The target is a DUF4160 domain-containing protein from Betaproteobacteria.

Target sequence: MAPTIVRDGQFRLFFFSREEKRIHVHVAHPDGEAKFWLMPEVTLAVNMGLSPLQLRQAQAVVDAHFTEIEDAWRRHFGS

Starting nanobody, numbered sequentially along the chain: QVQLVESGGGLVQAGGSLRLSCTASGYTISKARMAWYRQAPGKERELVAAIFKNGRAAYADSVKGRFTISRDNTKNTVSLQMDSLKPEDTAVYYCNALEYDDDYDEIYEFWGQGTQVTVSS

Backbone model:
Amino acid sequence: MAPTIVRDGQFRLFFFSREEKRIHVHVAHPDGEAKFWLMPEVTLAVNMGLSPLQLRQAQAVVDAHFTEIEDAWRRHFGS
Amino acid sequence: QVQLVESGGGLVQAGGSLRLSCTASGYTISKARMAWYRQAPGKERELVAAIFKNGRAAYADSVKGRFTISRDNTKNTVSLQMDSLKPEDTAVYYCNALEYDDDYDEIYEFWGQGTQVTVSS
């Protein structure tokens, strides 16, 4: 079970329990999913089924919640 | 107790085909987005293909046109048909289930133990 970090509209941001070393966030949407790297800047890592508009919206959500995602990553990573 | 068990891996020559299967027990796969991930030695695990609850499939660019994900709810099985295999497809392939619980803002994840695919030149 993985907790939702942020819910913003139809987007859910979360981490898998098995983490990579590079800080990132997964984004779930009813139409697909994506993964974004947070460092050195927010960039798309993987798109599975989201439209260009939905990707732009997903990145905006990640940008808007950057500090919250980073803090959640540190709590998850530090355990 | 939920288990995802992969099968169908093995050694195949470049240009060949394999069909991977993942059978779930203790869990009804129709509730989840199902996916195949792969991990080659020394590399990060990467998403290869996903089939969403609405039946829509999506693929990594590196496998588009060569791989096909499908599900069979009667057998509670998700499959990955892999055609035109290349040496760079060599990896351990993992079955993954992801269920979003809208009522509790929780995400349930399940992983198989993996099946080895080796593509020789």

All structures and changes in binding described here are predictions, not measurements.

The first step puts aspartate in place of Ile107 in the nanobody's CDR3, where isoleucine rests against the target's Phe14 and forms a backbone hydrogen bond with its Ala2. Computed binding goes down sharply. The variant cannot be placed reliably on the target, probably because a charged group is costly to bury against an aromatic ring.

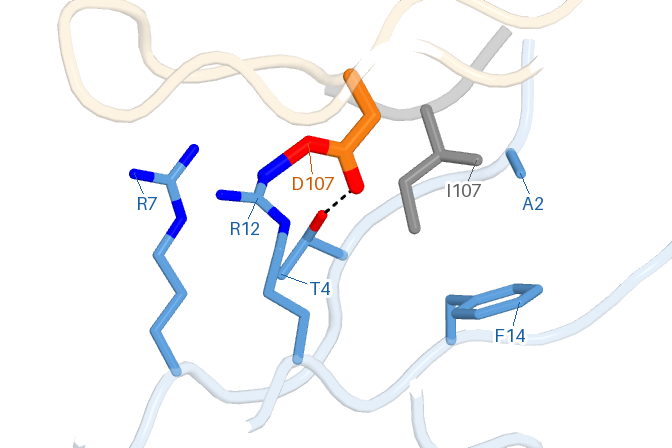
Aspartate (orange) in place of Ile107 (gray), with target residues in blue, including Ala2 and Phe14. Each close-up shows one of several predicted models, with close polar atoms joined by dashes; the text counts only contacts that most of the models share.

Glycine next goes in place of Asp105, a CDR3 residue that forms salt bridges with the target's Arg7 and Arg12 and a backbone hydrogen bond with its Thr4. This is computed to be strongly unfavorable. No dependable pose emerges, and the loss of charge pairing, perhaps compounded by a looser loop, is the likely cause.

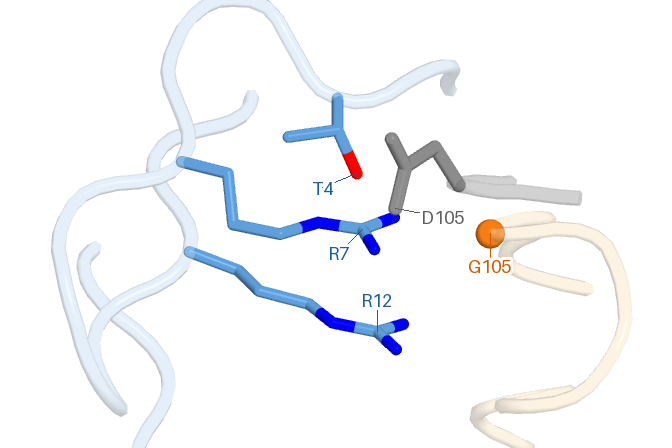
Glycine in place of Asp105, with the target's Thr4, Arg7 and Arg12.

Valine in place of Ile107 shortens the side chain lying on the target's Phe14. Computed binding is essentially unchanged, and the starting design remains the current lead. Valine keeps the Phe14 contact and the backbone bond to Ala2, while the binder's Tyr100 now also reaches Phe14. A branched, nonpolar side chain seems to suffice here.

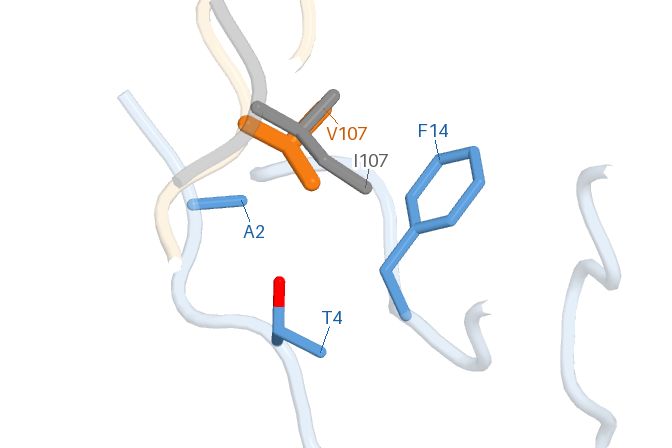
Valine in place of Ile107, with the target's Ala2, Thr4 and Phe14.

In CDR3, leucine is tried in place of Glu106, which lies against the target's Met1. Computed binding goes down steeply. The model finds no trustworthy pose, and the original contact does not explain why a nonpolar residue fares so poorly beside methionine.

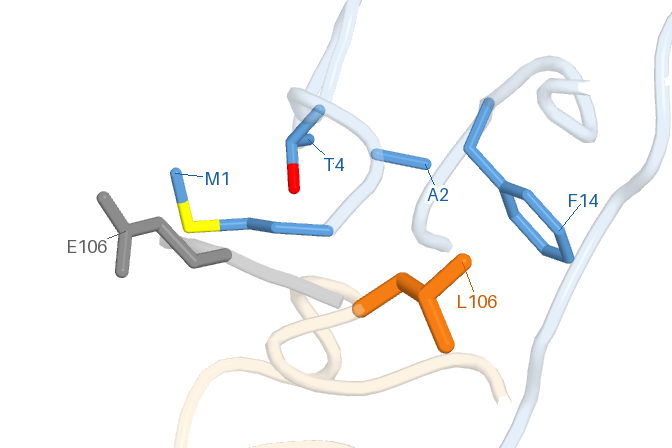
Leucine in place of Glu106, overlaid on the earlier pose, near the target's Met1 and Ala2.

Moving to CDR2, isoleucine goes in place of Ala58, whose methyl group meets the target's Met48. The substitution is computed to be highly unfavorable. The complex becomes uncertain, possibly because a side chain that branches next to the backbone crowds this contact.

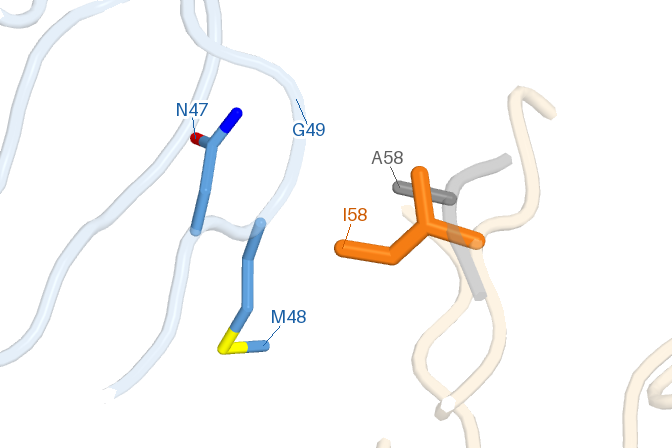
Isoleucine in place of Ala58, with the target's Asn47, Met48 and Gly49.

Glycine in place of Ala58 instead removes that methyl group from the target's Met48. Computed binding holds about level, and the substitution is not kept. Glycine only grazes Met48, while the binder's Ile107 picks up a contact with the target's Arg12. The methyl apparently contributes little.

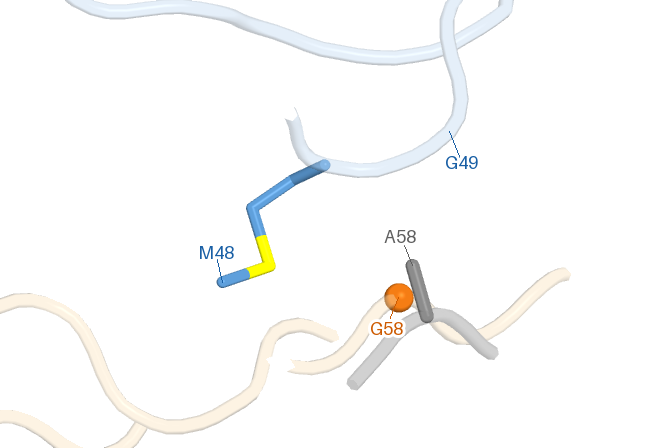
Glycine in place of Ala58, with the target's Met48 and Gly49.

The next step places aspartate in place of Glu109, a CDR3 residue that leans on the target's Phe16 and hydrogen-bonds to both the backbone and side chain of its Ser17. Computed binding goes down by a wide margin. No reliable pose is obtained. Since the charge is preserved, reach may be the issue, aspartate being one methylene shorter.

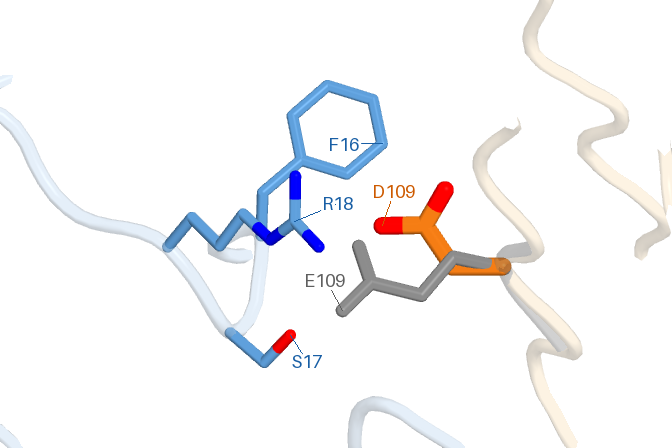
Aspartate in place of Glu109, overlaid on the earlier pose, with the target's Phe16, Ser17 and Arg18.

Methionine in place of Tyr59 alters a CDR2 residue that only brushes the target's Met48. The effect is computed to be neutral, so tyrosine stays. Methionine makes an equally faint contact, suggesting that this position is peripheral.

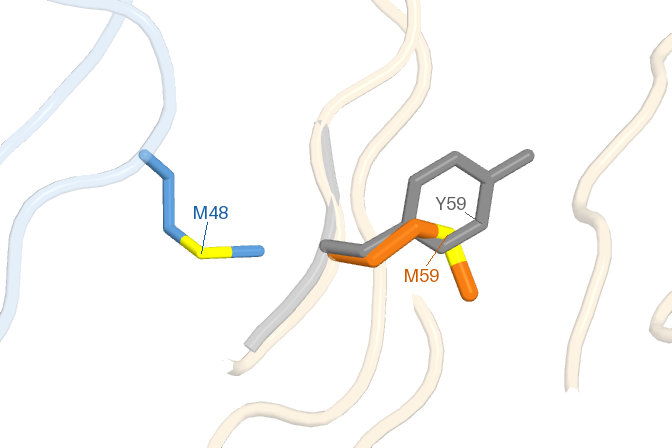
Methionine in place of Tyr59, beside the target's Met48.

Phenylalanine in place of Tyr100 removes the hydroxyl from a CDR3 ring that touches the target's Ala28. Computed binding goes up, and this variant becomes the current lead. The ring now contacts Arg12 and Phe14 as well as Ala28 on the target's strands, and the binder's Ile107 also meets Arg12. Without a polar tip to accommodate, the ring can probably settle more closely onto this surface.

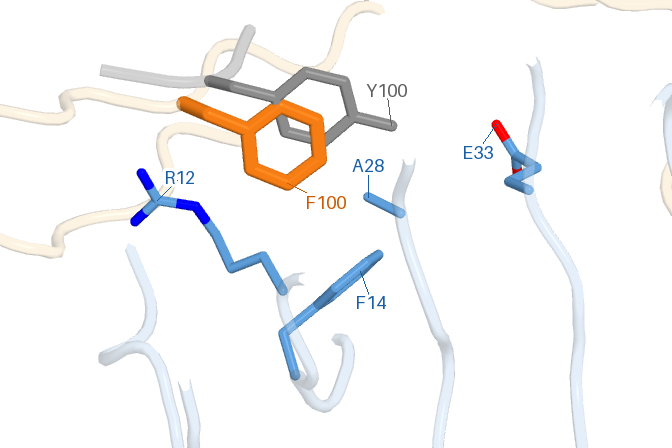
Phenylalanine in place of Tyr100, with the target's Arg12, Phe14, Ala28 and Glu33.

On this background, glutamine is tried in place of Arg56, a CDR2 residue that now makes only glancing contact with the target's Asp31. It is computed to be unfavorable. Glutamine's contact is just as slight, so the contacts do not account for the result, although a longer-range attraction between arginine and aspartate may have been lost.

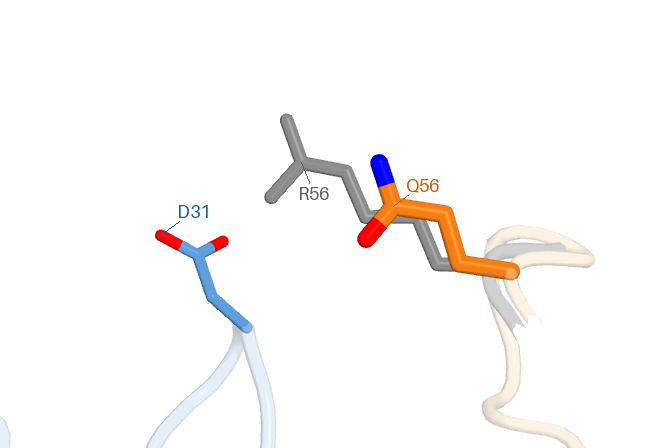
Glutamine in place of Arg56, near the target's Asp31.

Arginine in place of Leu98 introduces a charge where CDR3 covers the target's Phe14 and Phe16. Computed binding goes down. Arginine retains both contacts and adds a salt bridge to the target's Glu33, but the binder's Leu47 loses touch with Glu33, and its Glu109 loses the bond to the Ser17 backbone. The new ion pair seemingly fails to pay for these disturbances and for placing a charge on an aromatic patch.

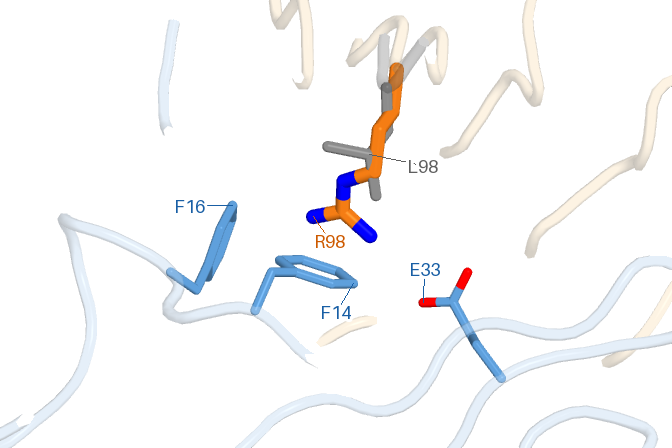
Arginine in place of Leu98, with the target's Phe14, Phe16 and Glu33.

Tyrosine then goes in place of Glu106, whose only partner is the target's Met1. This is computed to be favorable, and it joins Phe100 in the current lead. Tyrosine spreads across Met1, Ala2 and Pro3. The binder's Ile107 trades contact with the target's Arg12 for packing against Ala2, Asp102 closes on the target's Arg7, and Leu98 slips off its Phe16. Given the earlier result with leucine, the benefit probably comes from a broad, flat ring covering the target's N-terminus, rather than from hydrophobicity alone.

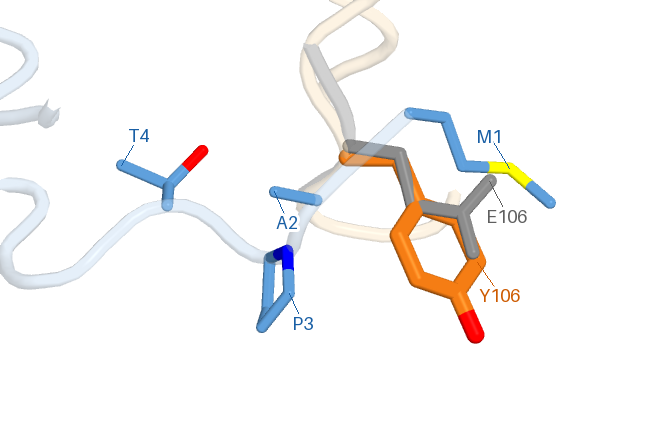
Tyrosine in place of Glu106, with the target's Met1, Ala2, Pro3 and Thr4.

Valine is tried in place of Asp105, which in the current lead pairs with the target's Arg7 and bonds backbone to backbone with its Thr4. Computed binding goes down drastically. Valine scarcely reaches Thr4, the salt bridge disappears, and the binder's Asp102 loses its backbone bond and packing with Arg7. Together with the glycine result, this suggests that the aspartate anchors the surrounding loop.

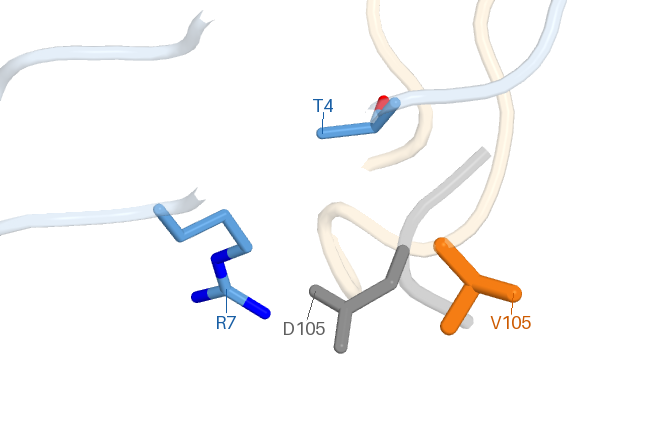
Valine in place of Asp105, with the target's Thr4 and Arg7.

Aspartate in place of Tyr106 exchanges the ring covering the target's Met1, Ala2 and Pro3 for a short acid. The exchange is computed to be unfavorable. Only Met1 remains in contact, and the binder's Ile107 no longer packs against Ala2. A new backbone bond from its Asp101 to the target's Arg12 evidently does not make up for the lost coverage.

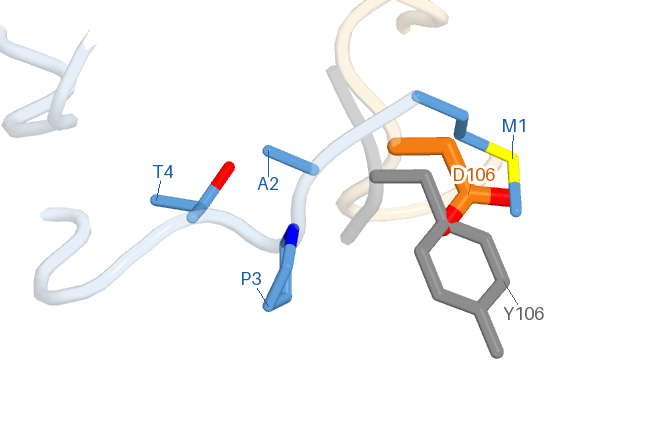
Aspartate in place of Tyr106, with the target's Met1, Ala2, Pro3 and Thr4.

Back in CDR2, tyrosine in place of Ala58 enlarges the side chain facing the target's Met48. Computed binding goes down. The ring touches both Met48 and Gly49, but the binder's Arg56 loses a hydrogen bond to the Gly49 backbone, and its Leu47 parts from the target's Glu33. As with isoleucine, added bulk appears to upset the fit, though less severely here.

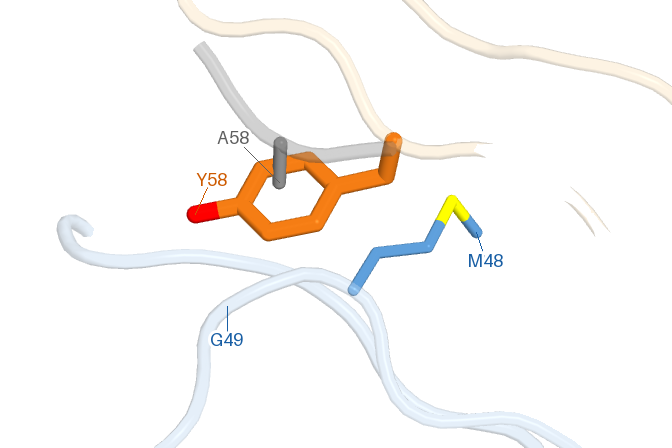
Tyrosine in place of Ala58, with the target's Met48 and Gly49.

Glycine in place of Asp102 removes a CDR3 acid that forms salt bridges with the target's Arg7 and Arg12 and also holds Arg7 through packing and a backbone hydrogen bond. The step is computed to be unfavorable. Glycine keeps no stable contact, and although the binder's Asp105 now packs against Arg7, one acid apparently cannot do the work of two.

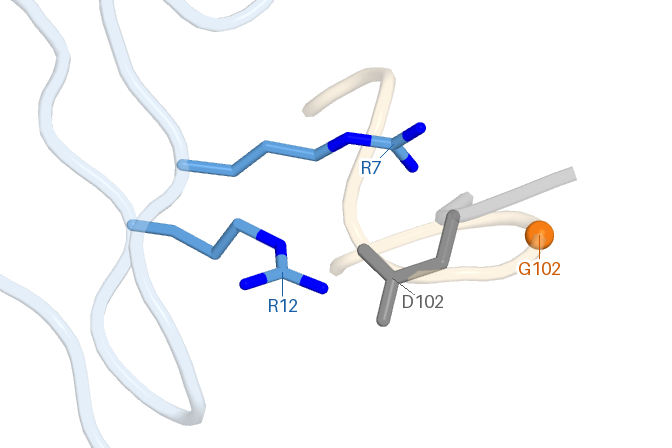
Glycine in place of Asp102, with the target's Arg7 and Arg12.

The best design overall carries phenylalanine in place of Tyr100 and tyrosine in place of Glu106. Its computed binding is far above that of the starting nanobody, and its interface is modelled with confidence.

Final sequence: QVQLVESGGGLVQAGGSLRLSCTASGYTISKARMAWYRQAPGKERELVAAIFKNGRAAYADSVKGRFTISRDNTKNTVSLQMDSLKPEDTAVYYCNALEFDDDYDYIYEFWGQGTQVTVSS

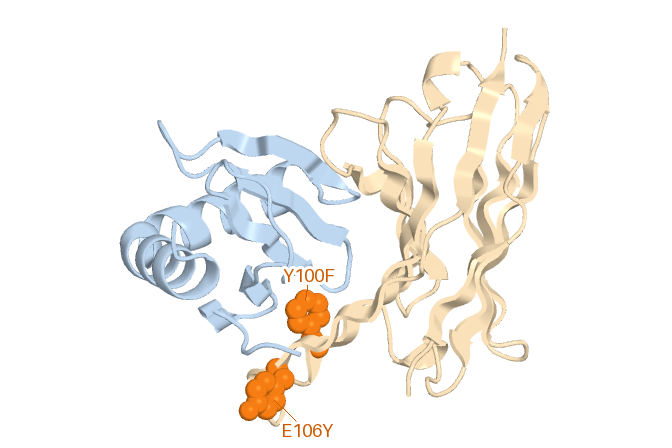
The final complex, with the target in pale blue, the binder in pale orange and the substituted side chains as orange spheres.

For this target, the predictions favor a binder whose CDR3 combines nonpolar cover with precisely placed acids. The target's Phe14 and its neighbors are best served by leucine at binder position 98, phenylalanine at 100 and isoleucine or valine at 107, while its N-terminus favors tyrosine at 106. Aspartates at binder positions 102 and 105 answer the target's Arg7 and Arg12, and glutamate at 109 has the length to reach its Ser17. In CDR2, the predictions favor arginine at 56 and a small residue at 58, with 59 appearing tolerant. They weigh against charges at 98 or 107, leucine or aspartate at 106, bulk at 58, removing either arginine-facing aspartate, and shortening Glu109.